Student: The target is a PqqD family protein from Chloroflexota: MELNKYPAPHNQVATRIVDGSAVIVLADSGEVMVLNAVGTRIWQLTDGIRTVQEIIESIQREYAVAPEQAHNDVAELLQKLMDSNALVLREQPIPSPIK

The starting binder is a nanobody, numbered sequentially along its chain: QVQLVESGGGLVQPGGSLRLSCAASGFTISNRFSSWVRQAPGEGFEWVSSISPSGSTDDGDSAKGRFTTSRDDAKNTLYLQMSNLQPEDTGVYYCATIMVSDGNYGSSSWGQGTQVTVSS

A model of the two together, with the target as the first chain:
Amino acid sequence: MELNKYPAPHNQVATRIVDGSAVIVLADSGEVMVLNAVGTRIWQLTDGIRTVQEIIESIQREYAVAPEQAHNDVAELLQKLMDSNALVLREQPIPSPIK
Amino acid sequence: QVQLVESGGGLVQPGGSLRLSCAASGFTISNRFSSWVRQAPGEGFEWVSSISPSGSTDDGDSAKGRFTTSRDDAKNTLYLQMSNLQPEDTGVYYCATIMVSDGNYGSSSWGQGTQVTVSS
Repeated sequence: MELNKYPAPHNQVATRIVDGSAVIVLADSGEVMVLNAVGTRIWQLTDGIRTVQEIIESIQREYAVAPEQAHNDVAELLQKLMDSNALVLREQPIPSPIK
Repeated sequence: QVQLVESGGGLVQPGGSLRLSCAASGFTISNRFSSWVRQAPGEGFEWVSSISPSGSTDDGDSAKGRFTTSRDDAKNTLYLQMSNLQPEDTGVYYCATIMVSDGNYGSSSWGQGTQVTVSS
């Protein structure tokens, strides 16, 4: 997992927080995924503006866990989301135009 | 064996109503996240609604407030009550229930779907 890349939701994704859990639906496959509390927070930080490293640091800080555990948990989830085509790693941050 | 079976679809006129059922067997549906998704002909899949283990529900924008998701724990069955159906609601409706958890992530299993057709 390249730490200086910008993970962002794939454009096919429909998502909402339901009862504190992120629900992710893929338009292409119909796959439905649900994340627990930590996974939901990682998903919320996956905005195409933060790097993978910045997401790891946020998780480490917010959950007071060791750096290696934060890294492993973030990397594991982001990899599963990429494998399912729910996530892309961008070379550059998403521009933030108001439209 | 774990199974989800959708039923209750059919042909209705615009403005009509249907109640879809998703019967679960081999597991208890009430302690799991479940969702309704649909696919119109030639289109991608679309989120319709979800219900949490606690019974909290939320709808995707496609339902436009016309659909109600509920669960009958005694019958181990999920329902989708659809009202004021329109032609754009035509499609195959699937229930999806989270069956596998791996760390912070859960993935779903699906039934085979039930066809809803809204036509004059």

Tutor: All structures and outcomes here are computed predictions, not laboratory measurements.

Student: The first round edits binder Asp58 to Asn and Ile98 to Leu. My colleague expects poorer binding than the starting design. Is that true?

Tutor: Yes, predicted binding is far weaker, with no reliable placement on the target. Asp58 in CDR2 forms a salt bridge with target Arg16, which neutral Asn cannot keep. Ile98 in CDR3 rests against target Met33 and Val34, and Leu branches differently. Either edit could be responsible.

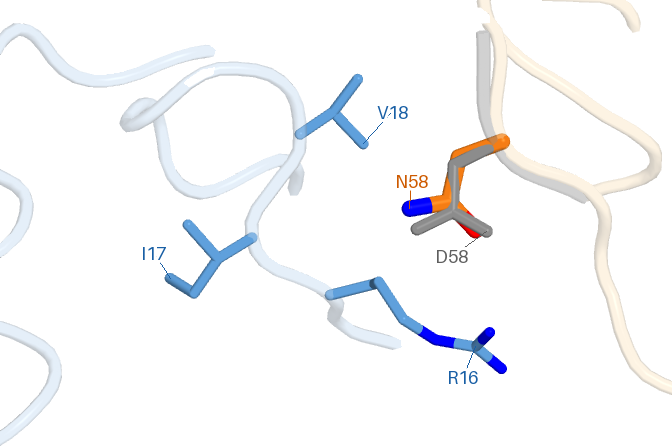
Asp58 to Asn, overlaid on the earlier pose near Arg16 and Val18, with the old side chain gray, the new one orange and target residues blue. In every panel, a dashed line is a polar contact in that particular model; some don't hold up in repeat predictions, and the text doesn't count them.

Student: Does predicted binding survive Ser52 to Gly with Asp58 to Asn?

Tutor: No, it weakens sharply, and the pose is uncertain. Ser52 in CDR2 hydrogen-bonds to target Asp19, and Gly has no hydroxyl to offer. Asn58 appears in both setbacks, which casts suspicion on the lost charge without isolating it.

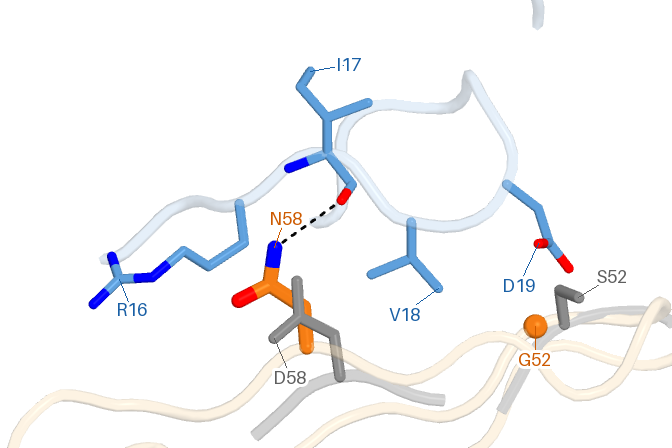
Ser52 to Gly and Asp58 to Asn, beside target Arg16, Val18 and Asp19.

Student: I claim Phe33 to Trp with Ser56 to His makes a better predicted binder. Agree or disagree?

Tutor: Disagree; it is predicted to bind far worse. Like Phe33 in CDR1, Trp lies against target Val18, Ser21, Val23 and Val34. His56 in CDR2 even adds a hydrogen bond to target Asp19. Binder Ile98 loses touch with target Met33, but the contacts hardly explain so large a drop.

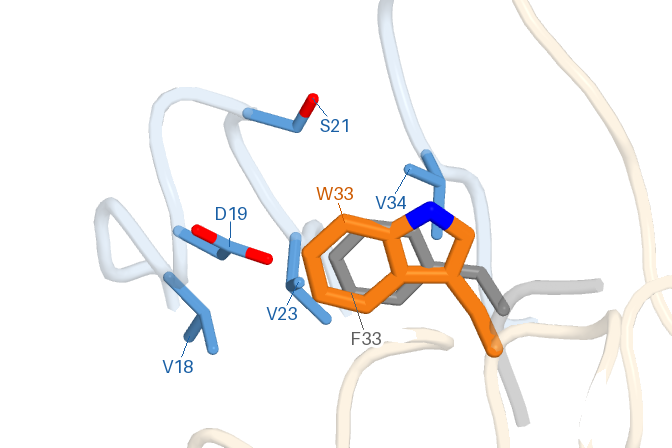
Phe33 to Trp, among target Val18, Ser21, Val23 and Val34.

Student: Is predicted binding enhanced by Ser50 to Gly with Ser52 to Val?

Tutor: No, it is greatly diminished, and no dependable pose emerges. Ser50 only grazes target Val18 and Val23. Val52 puts a nonpolar group where a hydroxyl bonds to target Asp19, plausibly the greater cost.

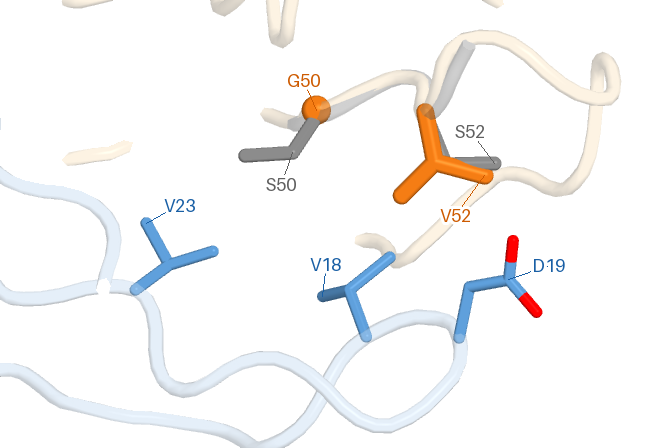
Ser50 to Gly and Ser52 to Val, overlaid on the earlier pose near target Val18, Asp19 and Val23.

Student: Would one anticipate a drop in predicted binding from Ser52 to Glu with Asn104 to Lys?

Tutor: Yes, much weaker binding is predicted, with no settled pose. Glu52 would bring negative charge toward target Asp19. Asn104 in CDR3 hydrogen-bonds to target Asn36 and nestles against Val38 and Gly39, a fit that long, charged Lys may not reproduce.

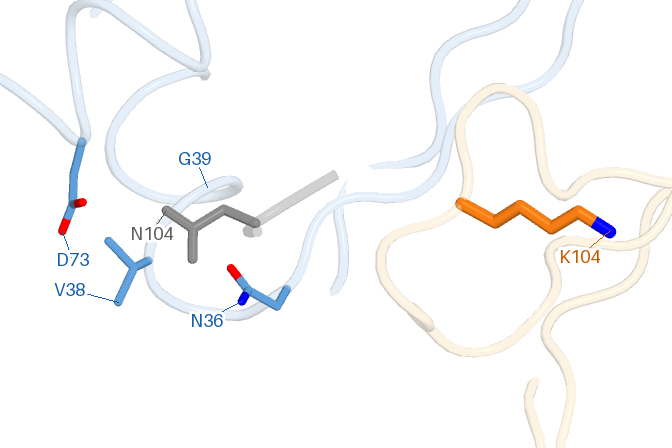
Asn104 to Lys, overlaid on the earlier pose near target Asn36, Val38 and Gly39.

Student: My colleague expects Ser35 to His with Ser54 to Gly to bind more poorly than the running best. Your opinion?

Tutor: The prediction agrees, by a wide margin, and leaves the placement unresolved. Little Ser35 in CDR1 touches target Val32, where a ring might be crowded. Gly54 removes CDR2's other hydrogen bond to target Asp19.

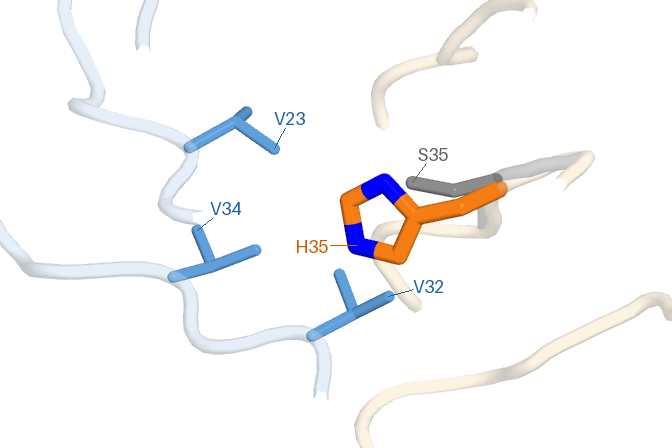
Ser35 to His, overlaid on the earlier pose near target Val23, Val32 and Val34.

Student: Does modelled binding come through Asp58 to Arg with Asn104 to Val intact?

Tutor: No, it falls steeply, without a trustworthy pose. Arg58 would face target Arg16 with a like charge, turning attraction into repulsion. Val104 lacks the amide suited to bonding with target Asn36.

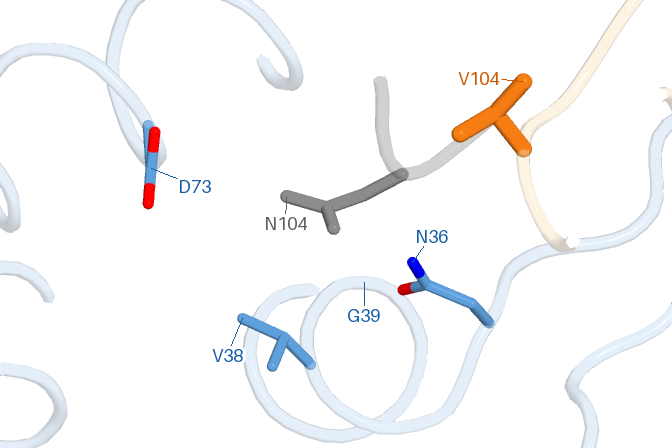
Asn104 to Val, overlaid on the earlier pose near target Asn36, Val38 and Gly39.

Student: Suppose I claim that Ser52 to Arg with Ser108 to Asn improves predicted binding.

Tutor: I disagree; it is far worse, and the pose is doubtful. Arg complements target Asp19 in charge but may be too long for position 52. Ser108 in CDR3 holds target Val32's backbone through both its own backbone and its hydroxyl, a geometry Asn could upset.

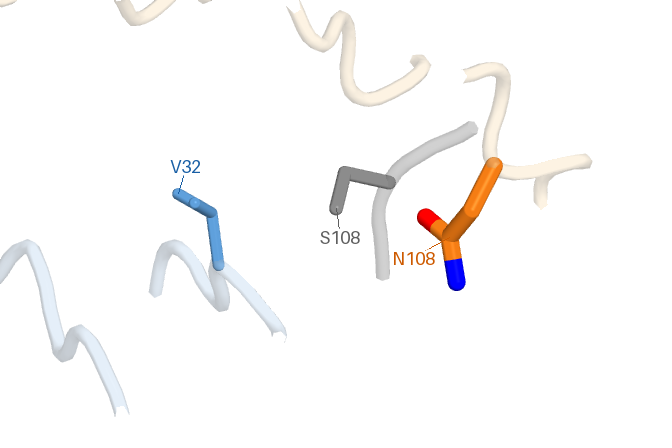
Ser108 to Asn, overlaid on the earlier pose beside target Val32.

Student: Do Phe33 to Tyr and Asp102 to Leu enhance predicted binding?

Tutor: No, they diminish it greatly, leaving no convincing pose. Tyr33 brings a hydroxyl to a valine-rich target patch. Leu102 in CDR3 gives up a salt bridge with target Lys80, although it also removes a like charge near target Glu76.

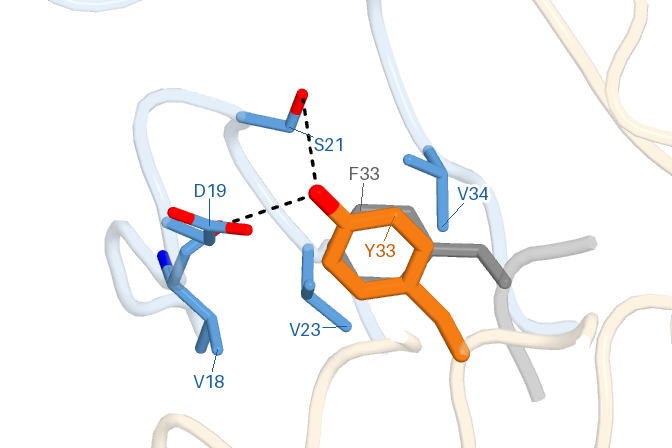
Phe33 to Tyr, among target Val18, Ser21, Val23 and Val34.

Student: Should one expect Ser56 to Thr with Ile98 to Val to bind less well?

Tutor: No, better binding is predicted, and this becomes the running best. Thr56 stays against target Asp19, keeping a hydroxyl and adding a methyl. Val98, one carbon shorter than Ile, retains target Val34 but lets go of Met33. Perhaps these small adjustments seat the binder better; the contacts show no obvious gain at either position.

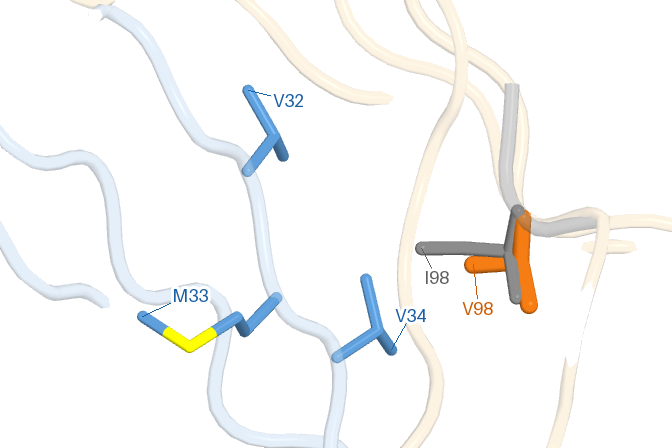
Ile98 to Val, beside target Val32, Met33 and Val34.

Student: Building on that design, my colleague expects Phe33 to Pro with Thr56 to Ile to weaken binding. Is that so?

Tutor: Yes, predicted binding drops heavily, and the binder finds no clear position. Pro33 removes the aromatic ring covering the target's valines and constrains the backbone. Ile56 sets a purely nonpolar side chain beside charged target Asp19.

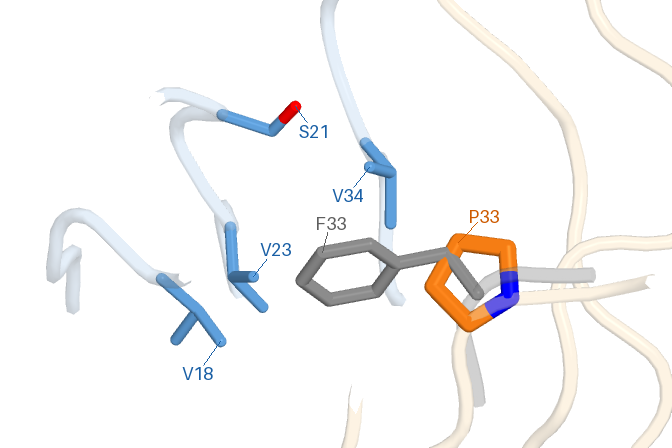
Phe33 to Pro, near target Val18, Ser21, Val23 and Val34.

Student: Does predicted binding withstand Ser54 to Val with Ala96 to Gln?

Tutor: No, it weakens greatly. Val54 loses the hydrogen bond to target Asp19 and scarcely reaches it. Gln96 in CDR3 keeps Ala's contact with target Val32 and adds hydrogen bonds to the backbone of Gly30 and Val32. However, binder Ser108 loses its backbone pairing with that valine, and binder Tyr105 loses target Leu81 and Ser84. The new bonds may come at the expense of CDR3's fit.

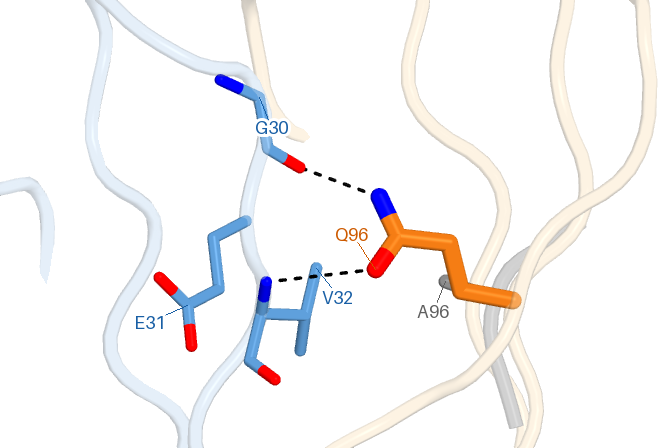
Ala96 to Gln, beside target Gly30, Glu31 and Val32.

Student: My claim is that Ser54 to Pro with Ser107 to Ile gives a better predicted binder. Agreed?

Tutor: No, a far worse one, with no credible pose. Pro54 cannot donate a hydrogen bond to target Asp19, a loss shared with Gly and Val there. Ser107 merely brushes target Val32, so its contacts say little about Ile's effect.

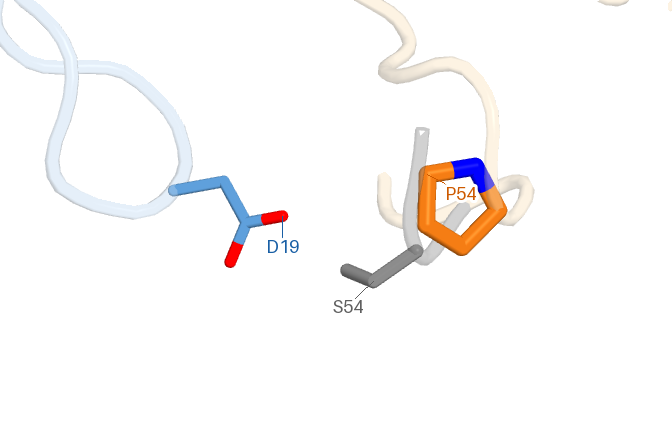
Ser54 to Pro, beside target Asp19.

Student: Is modelled binding enhanced by Thr56 to Arg with Asn104 to Met?

Tutor: No, it is diminished. Arg56 touches target Asp19 without forming a salt bridge. Met104 keeps the backbone pairing with target Asn36 but loses the side-chain hydrogen bond, and trades Val38 and Gly39 for helix residues Asp73, Glu76 and Leu77. Two of those are acidic, probably poor company for Met.

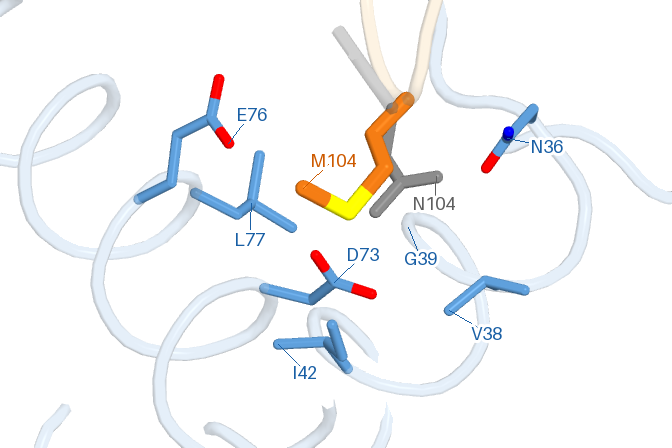
Asn104 to Met, near target Asn36, Asp73, Glu76 and Leu77.

Student: Would one anticipate poorer predicted binding from Asp102 to Gly with Asn104 to Gly?

Tutor: Yes, weaker binding is predicted. In the running best, Asp102 sits near like-charged target Glu76 and no longer bridges to Lys80, so removing it seems harmless. But Gly104 keeps only the backbone pairing with target Asn36, and binder Tyr105 loses target Leu81 and Ser84. Two glycines may also loosen the loop.

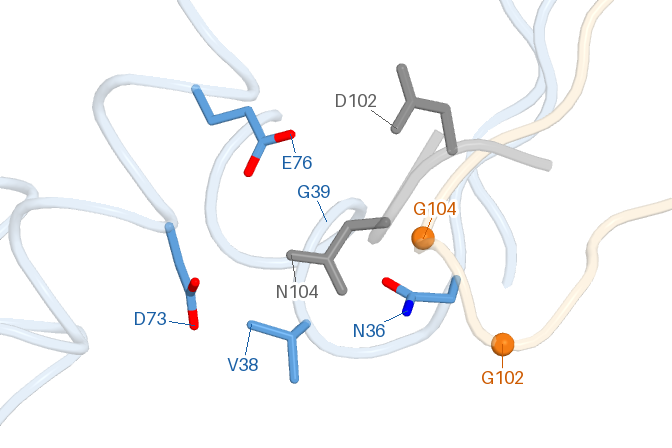
Asp102 to Gly and Asn104 to Gly, near target Asn36, Val38, Gly39 and Glu76.

Student: My colleague expects Asp59 to His with Asp102 to Ala to bind more poorly. What is your view?

Tutor: It is predicted to bind more strongly, and becomes the running best. Asp59 in CDR2 only skims target Arg16, whereas His59 bonds to it through the backbone. Ala102 makes no lasting contact but removes the negative charge near target Glu76. Either could help, even though binder Asn104 loses target Gly39 and binder Tyr105 loses target Met33 and Leu35.

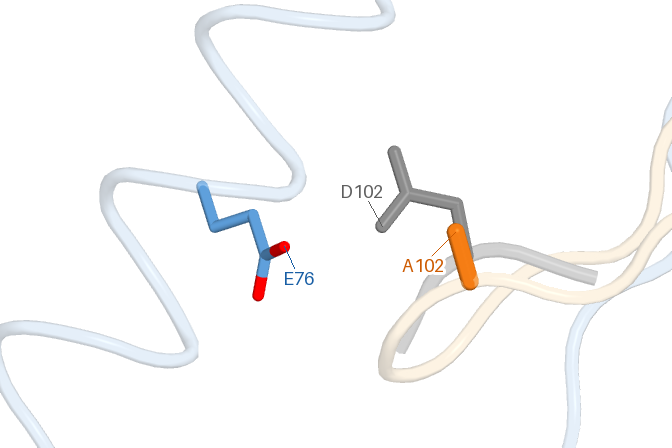
Asp102 to Ala, near target Glu76.

Student: From there, does predicted binding survive Tyr105 to Asn with Ser108 to Thr?

Tutor: No, it weakens severely. Tyr105's ring lies against Leu77 and Lys80 on the target's helix, while smaller Asn makes only glancing contacts. Thr108 keeps a side-chain hydrogen bond to target Val32 but loses the backbone pairing, as binder Asn104 does with target Asn36. CDR3 seems to lose its hold on both helix and strand.

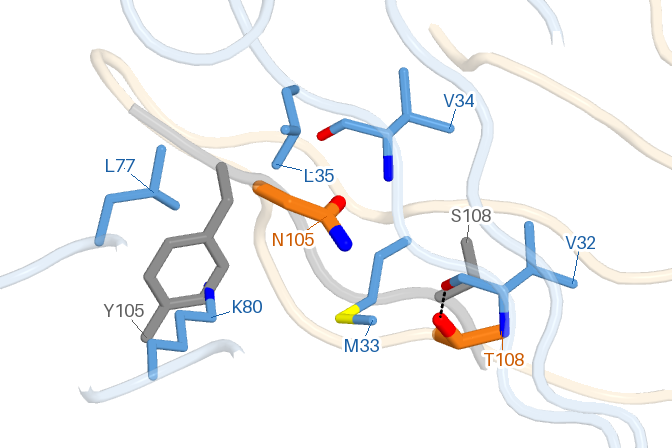
Tyr105 to Asn and Ser108 to Thr, near target Val32, Val34, Leu77 and Lys80.

Student: I claim Thr56 to Arg with Thr57 to Tyr improves predicted binding. Agree or disagree?

Tutor: Disagree; it is far worse. This time Arg56 does form a salt bridge with target Asp19, while Tyr57, like Thr, hardly meets target Val18. Despite small gains in CDR3, binder Asp58, Ala96 and Asn104 lose target Val18, Val32 and Val38 respectively. The added bulk may shift the binder.

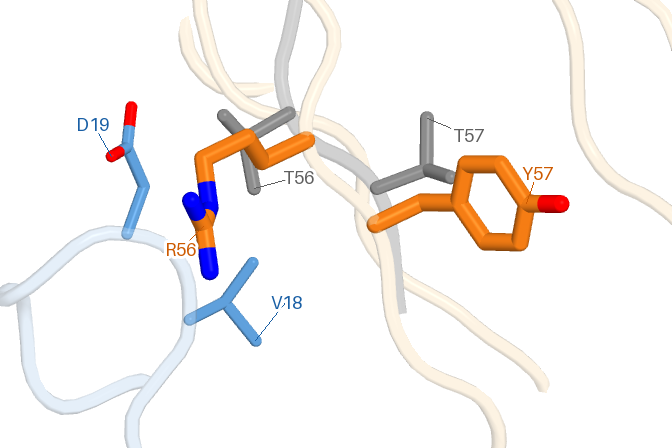
Thr56 to Arg and Thr57 to Tyr, near target Val18 and Asp19.

Student: Which design is best overall?

Tutor: The one carrying Ser56 to Thr, Ile98 to Val, Asp59 to His and Asp102 to Ala. It has a confidently modelled interface and far better predicted binding than the start: QVQLVESGGGLVQPGGSLRLSCAASGFTISNRFSSWVRQAPGEGFEWVSSISPSGTTDHGDSAKGRFTTSRDDAKNTLYLQMSNLQPEDTGVYYCATVMVSAGNYGSSSWGQGTQVTVSS

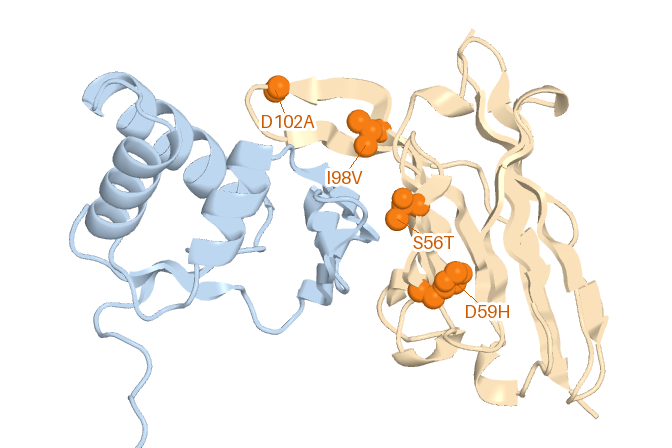
The final complex, target pale blue and binder pale orange, with side chains that differ from the start as orange spheres.

Student: What does this target want from a binder?

Tutor: Every round pairs two edits, so individual preferences are inferences. The predictions favor small hydroxyl side chains at binder 52, 54 and 56 around target Asp19, and an acid at 58 facing target Arg16, which framework Asp61 also bridges. They favor Phe33 on the target's valine patch, with compact Ser35, Ala96 and Val98 nearby. Framework Phe45, Trp47 and Trp110 also contact the target, though no edit tests them.

In CDR3, they favor backbone pairing of Asn104, Gly106 and Ser108 with target Asn36, Val34 and Val32, an amide at 104, and Tyr105 against target Leu77 and Lys80. Ala102 together with His59 is preferred to the original acids.

They argue against stripping the hydroxyls around target Asp19, adding bulk there, or neutralizing or reversing binder Asp58. An extra hydrogen bond or salt bridge is no assurance of better predicted binding when existing contacts are lost.